# Side-chain swaps in a minibinder against a HicB-like antitoxin

The target is the HicB-like antitoxin of toxin-antitoxin system domain-containing protein from the Patescibacteria group, possibly a single domain of it.

Target sequence: MKTNTNYTFRIIIEPDEGGAFHGYVPALSGCHTFGPTIEETRKNLKDAISIYVSSLVADGECVPQDKSFESFETVTKKELEAVYA

Starting binder: SIELEELSLEEFVDLMVDGVENGIELPIKAVFVKVTGKGEIRVIVVKGKPTSLASQRRMLELVLERLKRIAKEHPQLKEEVKESIKKIEEFLAQ

Computed backbone of the complex, before any changes:
Amino acid sequence: MKTNTNYTFRIIIEPDEGGAFHGYVPALSGCHTFGPTIEETRKNLKDAISIYVSSLVADGECVPQDKSFESFETVTKKELEAVYA
Amino acid sequence: SIELEELSLEEFVDLMVDGVENGIELPIKAVFVKVTGKGEIRVIVVKGKPTSLASQRRMLELVLERLKRIAKEHPQLKEEVKESIKKIEEFLAQ
């Protein structure tokens, strides 16, 4: 690959059994990692992403892209009270 | 650089099951199972610090789910994954 192409993925890191963490990438089916801390899990997941994407590129396959918009939304107590008025 | 190893599906399942059964923490921080454009199964292991036995067991659970989905989505691979699915299921049922 000779172009300067960046790949960006949403990741999820969540608590797992025994105080460990589980990291995964929704757009990359089967891309999972584990670690004893969130920071280590994120580092491991970045490595896993790099290898996963490199494998797809080497095989001439499309790299999945997340075209969704994501944001955080807050519902205030006042708004909830209006529902019950 | 990132250390990786490609294994056959059977080699990977044997390694992970034997590791958990014998209390061996393997130097594996991630694994993925993919189907190539040619319809071939590849298992790629990312080397790193040893994971816990609980995480290794969780990896097997996730691989099992992936293999069942591969069998459903790629019927031509159903026989190829059949024995690995059985081995993981039998191990997890203990």

All structures and binding outcomes here come from computation, and none has been measured.

## K29P

The binder's K29, on strand 2, makes a backbone hydrogen bond to target T33, rests against N44 and D47, and forms a salt bridge with the latter. With proline here, the mutant scores level with the starting design, which remains the current lead. P29 keeps target N44 and pairs its backbone with target F34, while binder V31 pairs with target H32. The new pairing may offset the lost salt bridge.

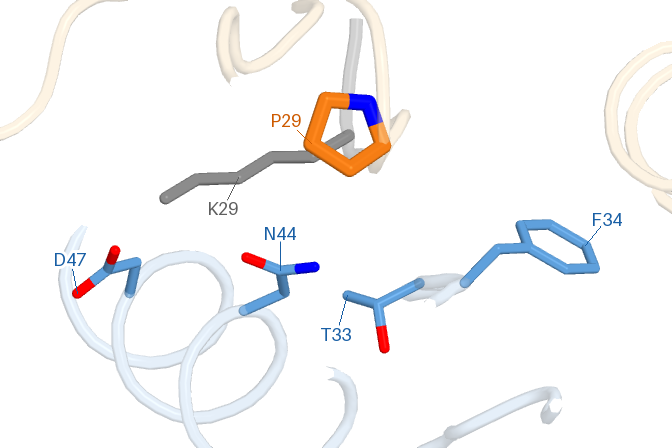
K29P beside target T33, F34, N44 and D47, with the old side chain in gray, the new one in orange and target residues in blue. In every panel, a dashed line is a polar contact in that particular model; a bond that most other predictions lack is treated as absent in the text.

## I2R

Arginine replaces the binder's I2, a loop residue lying against target D47 and I51. The result is essentially a tie, and isoleucine stays. The arginine has no well-defined position, so there is no evidence that it reaches the nearby aspartate.

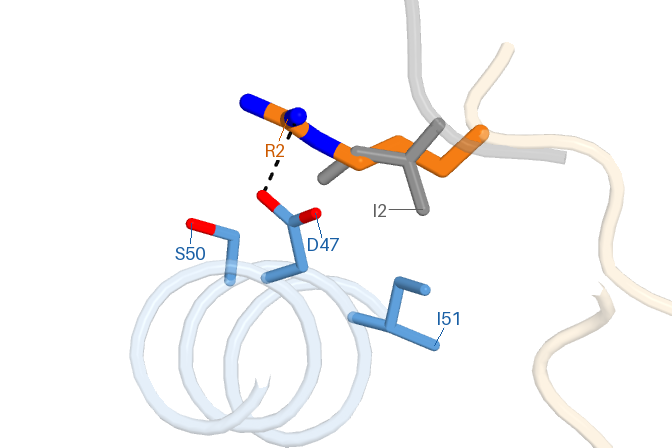
I2R with target D47, S50 and I51.

## G37K

In a binder loop, G37 makes a backbone hydrogen bond to target E61. The lysine mutant outperforms the starting design in silico and becomes the current lead. K37 lies along target E61 and hydrogen-bonds to the backbone of G60, and binder F32 gains contact with target C31 and A48. A side chain probably helps by covering surface that glycine cannot, or by steadying the loop.

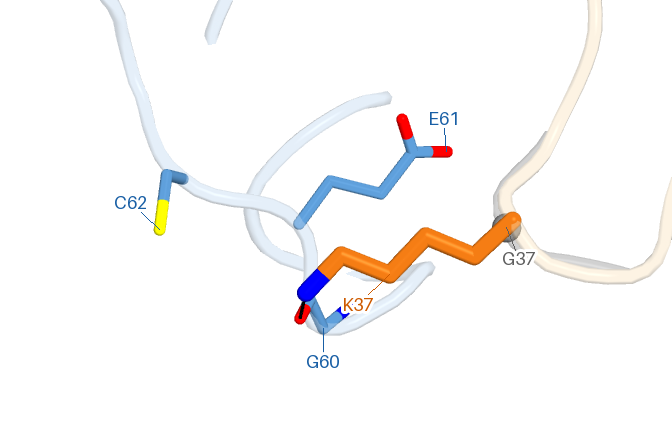
G37K with target G60, E61 and C62.

## R66I

R66, on the binder's helix 2, only grazes target S29. Swapped to isoleucine, it gives a mutant that scores below the current lead and is set aside. I66 cannot be placed reliably, and so light an original contact does little to explain the drop.

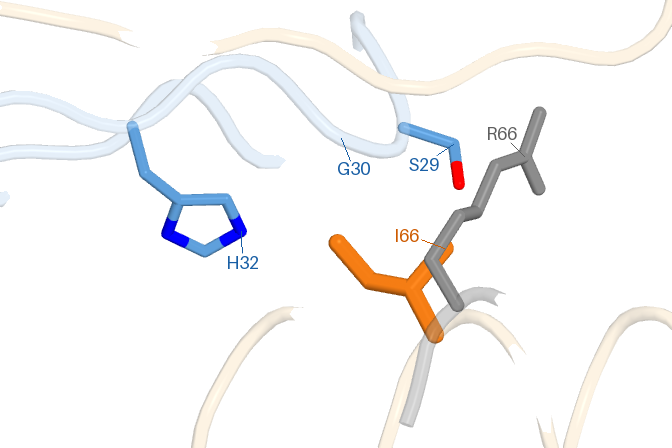
R66I near target S29, G30 and H32.

## V35Y/S55V

This mutant changes binder V35, which brushes target E61 from strand 2, and binder S55, which meets target F34 from helix 2. Together the swaps make no appreciable difference, and neither is kept. Y35 finds no lasting partner, V55 sits on the same ring as the serine did, and binder K34 loses a salt bridge to target E61. The swaps could each be neutral or could cancel.

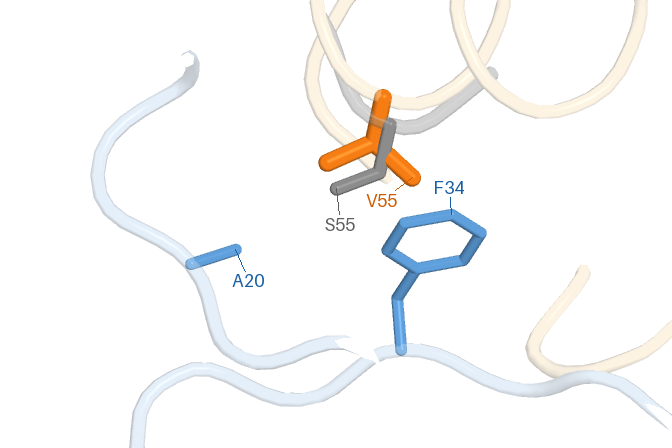
The S55V swap with target A20 and F34.

## A30M

On strand 2, the binder's A30 makes only glancing contact with target H32, T33 and A48. Methionine here underperforms in silico, so the current lead keeps alanine. The model leaves the new side chain's position uncertain, and my guess is that it is too long for the space.

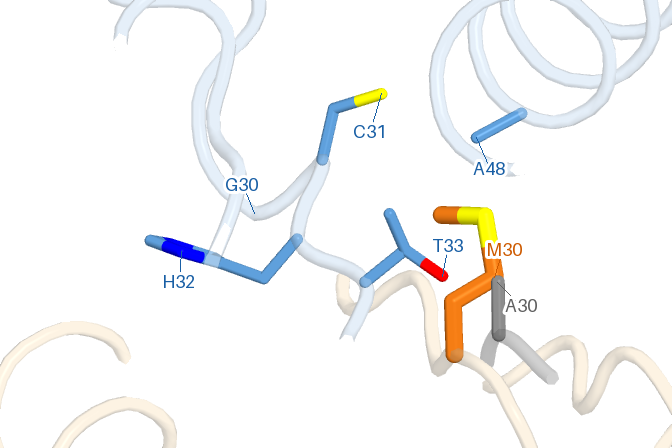
A30M among target G30, C31, H32, T33 and A48.

## K29R/F32Y

Both swaps fall on the binder's strand 2, where K29 engages target T33, N44 and D47, and F32 sits against target C31, A48, I51 and Y52. The mutant scores far below the current lead and is dropped. Neither new side chain settles into a dependable position. A tyrosine hydroxyl might fit poorly in that largely nonpolar patch, but its effect cannot be separated from the arginine's.

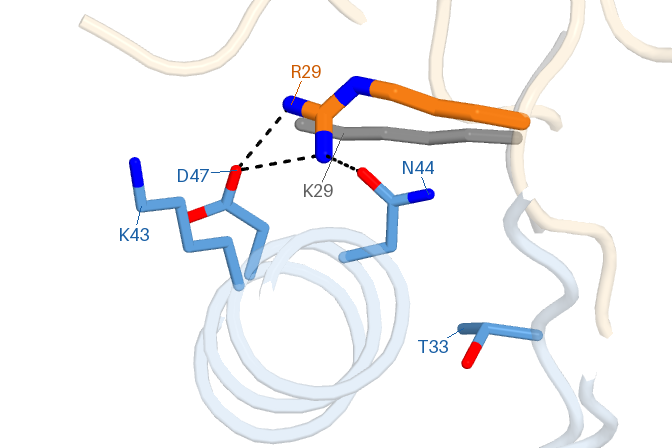
The K29R swap with target T33, K43, N44 and D47.

## F32I

Here binder F32 changes alone, putting isoleucine in place of the ring that touches target C31, A48, I51 and Y52. In silico this outperforms the current lead by a wide margin, and it takes over. I32 reaches the same residues, but now binder V31 and V33 make backbone-to-backbone hydrogen bonds with target H32 and G30, respectively, and binder K34 leans on target Y52. Isoleucine is smaller and favors strand geometry, so it probably lets the backbones close up while still covering the hydrophobic patch.

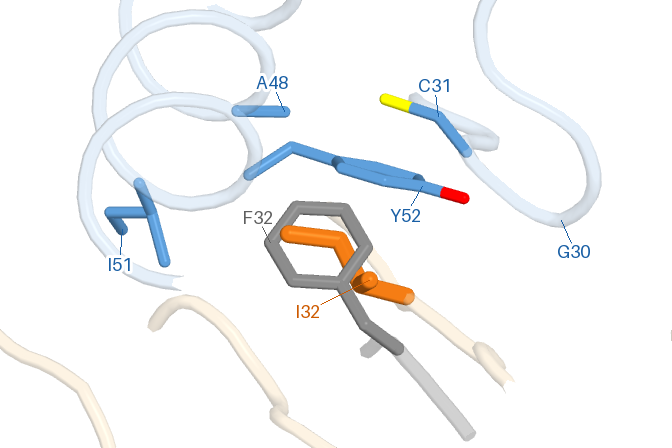
F32I with target G30, C31, A48, I51 and Y52.

## A30N

Binder A30, now resting on target T33, becomes asparagine. The mutant underperforms badly in silico and is not carried forward. N30 has no trustworthy placement. A cramped site would fit both this result and the methionine one, and the amide may pay an extra price if it is buried without hydrogen-bond partners.

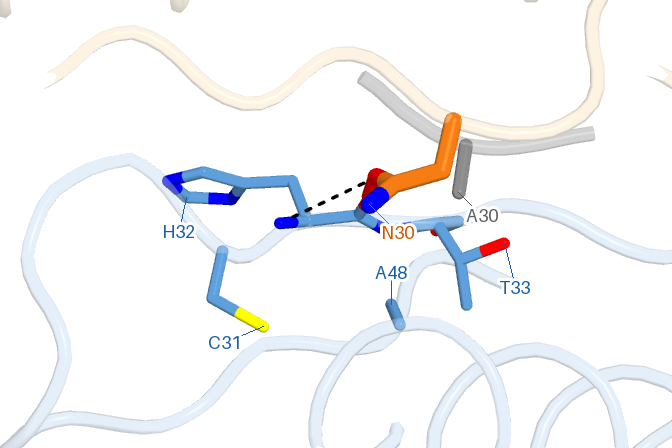
A30N beside target C31, H32, T33 and A48.

## I32T

Threonine replaces the binder's I32, which covers target C31, A48, I51 and Y52. This scores far below the current lead, and isoleucine is retained. Of those partners, T32 keeps only Y52. Threonine is also β-branched, so branching alone seems insufficient, and the patch probably needs nonpolar bulk as well.

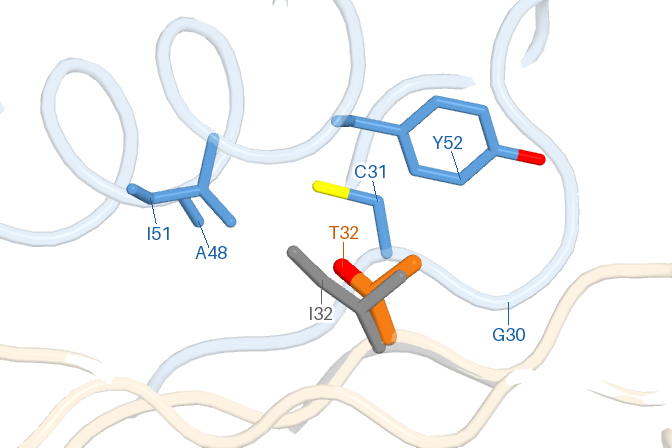
I32T with target G30, C31, A48, I51 and Y52.

## A30S

This swap adds a hydroxyl to binder A30 where it meets target T33. Scoring above the current lead, the serine mutant replaces it. S30 stays against target T33 and adds a hydrogen bond to it. Some contacts lapse: binder K29 no longer packs against target D47, binder I32 leaves target A48, and binder K37 loses its bond to target G60. Serine is likely small enough to fit where methionine and asparagine struggle, with a hydrogen bond that outweighs those losses.

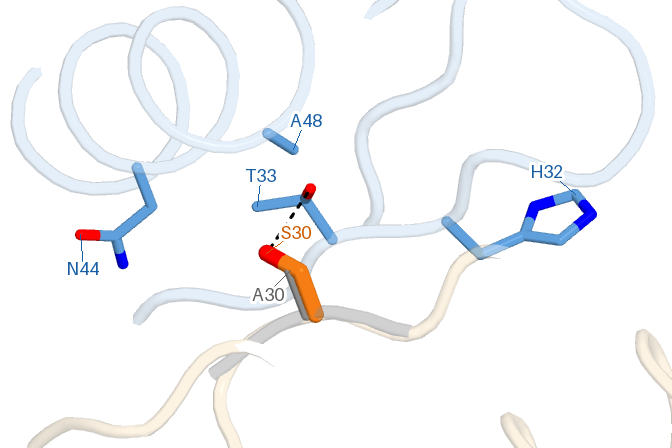
A30S with target H32, T33, N44 and A48.

## I32F

With serine at 30, binder I32 touches target I51 and Y52, and this mutant returns it to phenylalanine. It underperforms heavily in silico, so I32 stays.

The ring adds target C31 and A48, binder K29 regains contacts with target T33 and D47, and binder S30 bonds to the backbone of target H32. However, the backbone pairing of binder K29, V31 and V33 with target F34, H32 and G30 disappears. This mirrors F32I and suggests that strand pairing is worth more here than extra side-chain contact.

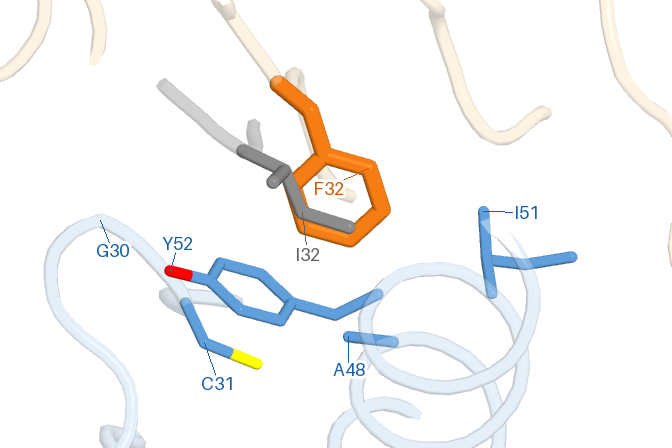
I32F with target G30, C31, A48, I51 and Y52.

## L4H/K34R

Binder L4, on strand 1, touches target I51. Binder K34, on strand 2, lies across target Y52, S55 and L56, hydrogen-bonds to that serine and forms salt bridges with target D59 and E61. The double mutant outperforms the current lead in silico, and both swaps are carried forward.

H4 and R34 keep their predecessors' partners, while binder K29 and R42 gain packing against target D47 and D59, respectively. Arginine's broad guanidinium group may suit the neighboring carboxylates, but neither swap is tested alone, so neither can take the credit.

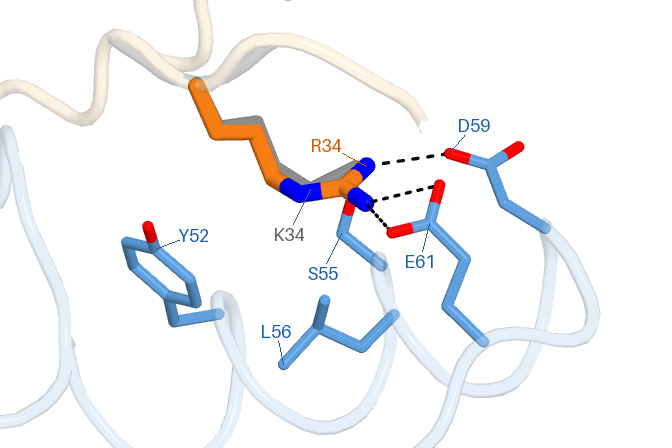
The K34R swap with target Y52, S55, L56, D59 and E61.

## K37L

Leucine takes the place of binder K37, which lies against target E61 and makes a backbone hydrogen bond to it. The two versions score about alike, and lysine remains. L37 preserves both interactions, which suggests that the earlier gain over glycine owes little to positive charge.

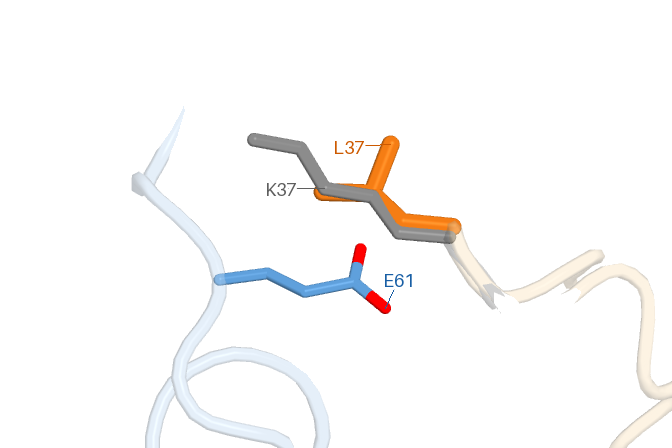
K37L beside target E61.

## K29P in the current lead

Binder K29 now pairs its backbone with target F34 and touches N44 and D47, with a hydrogen bond to the former and a salt bridge to the latter. Proline again scores on a par with lysine and is not adopted. P29 retains the backbone bond and the packing against target N44, so the lysine's polar side-chain contacts look dispensable.

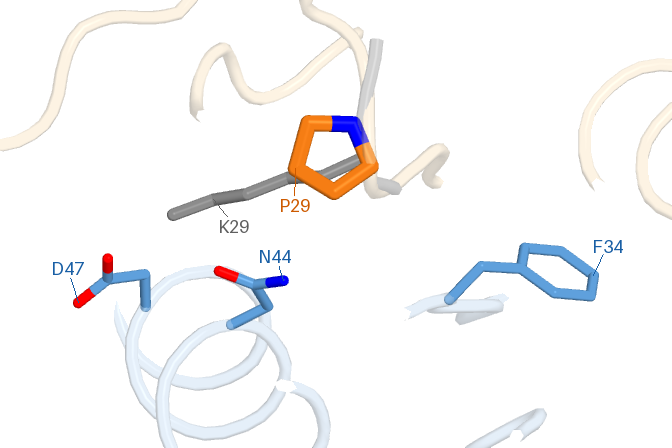
K29P with target F34, N44 and D47.

## R58I

From helix 2, binder R58 rests on target D16 and F34. An isoleucine here scores neither clearly above nor below the current lead, which is unchanged. I58 touches the same residues, though binder L62 loses contact with target F34. At this stage the position seems to contribute through packing more than charge.

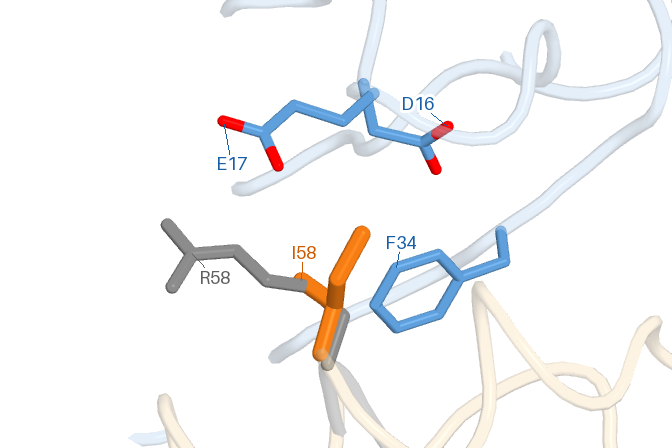
R58I near target D16, E17 and F34.

## K49E

This swap reverses the charge of binder K49, a loop residue that forms a salt bridge with target E40. The mutant comes out about even with the current lead, which keeps its lysine. E49 makes no persistent contact with the target. The bridge is probably worth little, perhaps because water competes for both charges.

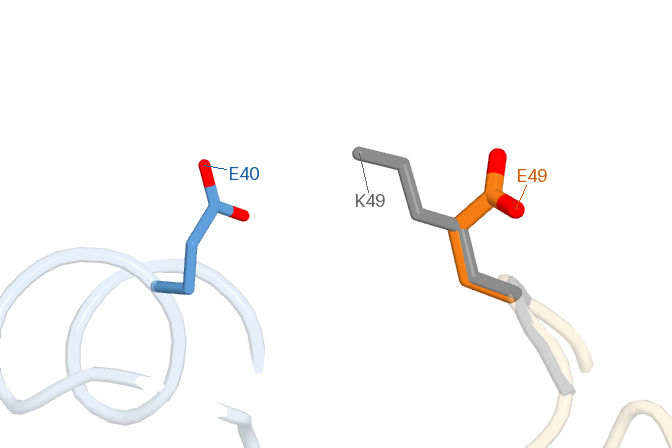
K49E with target E40.

## L4H/A30S/F32I/K34R/G37K

The best design of the series carries these swaps. It scores far above the starting design, and its interface is predicted with confidence.

Final binder: SIEHEELSLEEFVDLMVDGVENGIELPIKSVIVRVTKKGEIRVIVVKGKPTSLASQRRMLELVLERLKRIAKEHPQLKEEVKESIKKIEEFLAQ

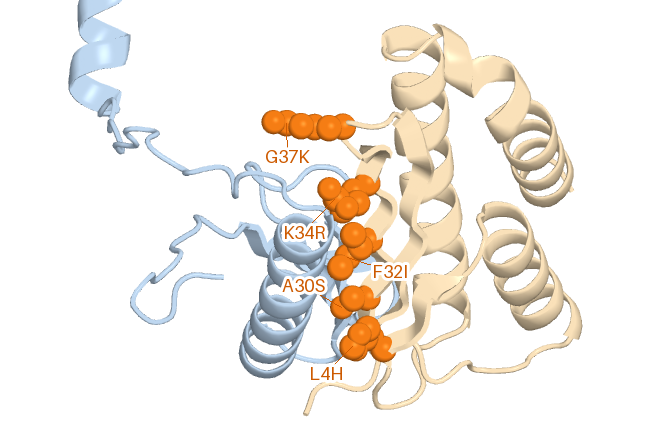
The whole final complex, with the target in pale blue, the binder in pale orange and the side chains that differ from the start as orange spheres.

Above all, the predictions favor a binder whose strand 2 pairs with the target's backbone, through binder positions 29, 31 and 33 against target F34, H32 and G30. Binder position 32 does best with a medium-sized hydrophobic side chain, isoleucine, against target I51 and Y52. Position 30 favors a small one, preferably a serine that can hydrogen-bond to target T33.

Around that strand, the favored binder puts a long, positively charged residue at 34, facing target D59 and E61, although arginine's advantage is seen only together with histidine at 4. At binder position 37, lysine is preferred to glycine, and leucine does about as well. In the model, binder I2, H4, I44 and V46 also gather around target I51, and helix 2 covers target F34, with binder R66 worth keeping beside target S29 and G30. Positive charge appears optional at binder positions 29, 37, 49 and 58 when each is changed alone.

The predictions disfavor methionine or asparagine at binder position 30, isoleucine at 66 and the K29R/F32Y combination. At position 32, they argue against both a small polar residue that leaves the hydrophobic patch uncovered and an aromatic ring that appears to hold the strands apart.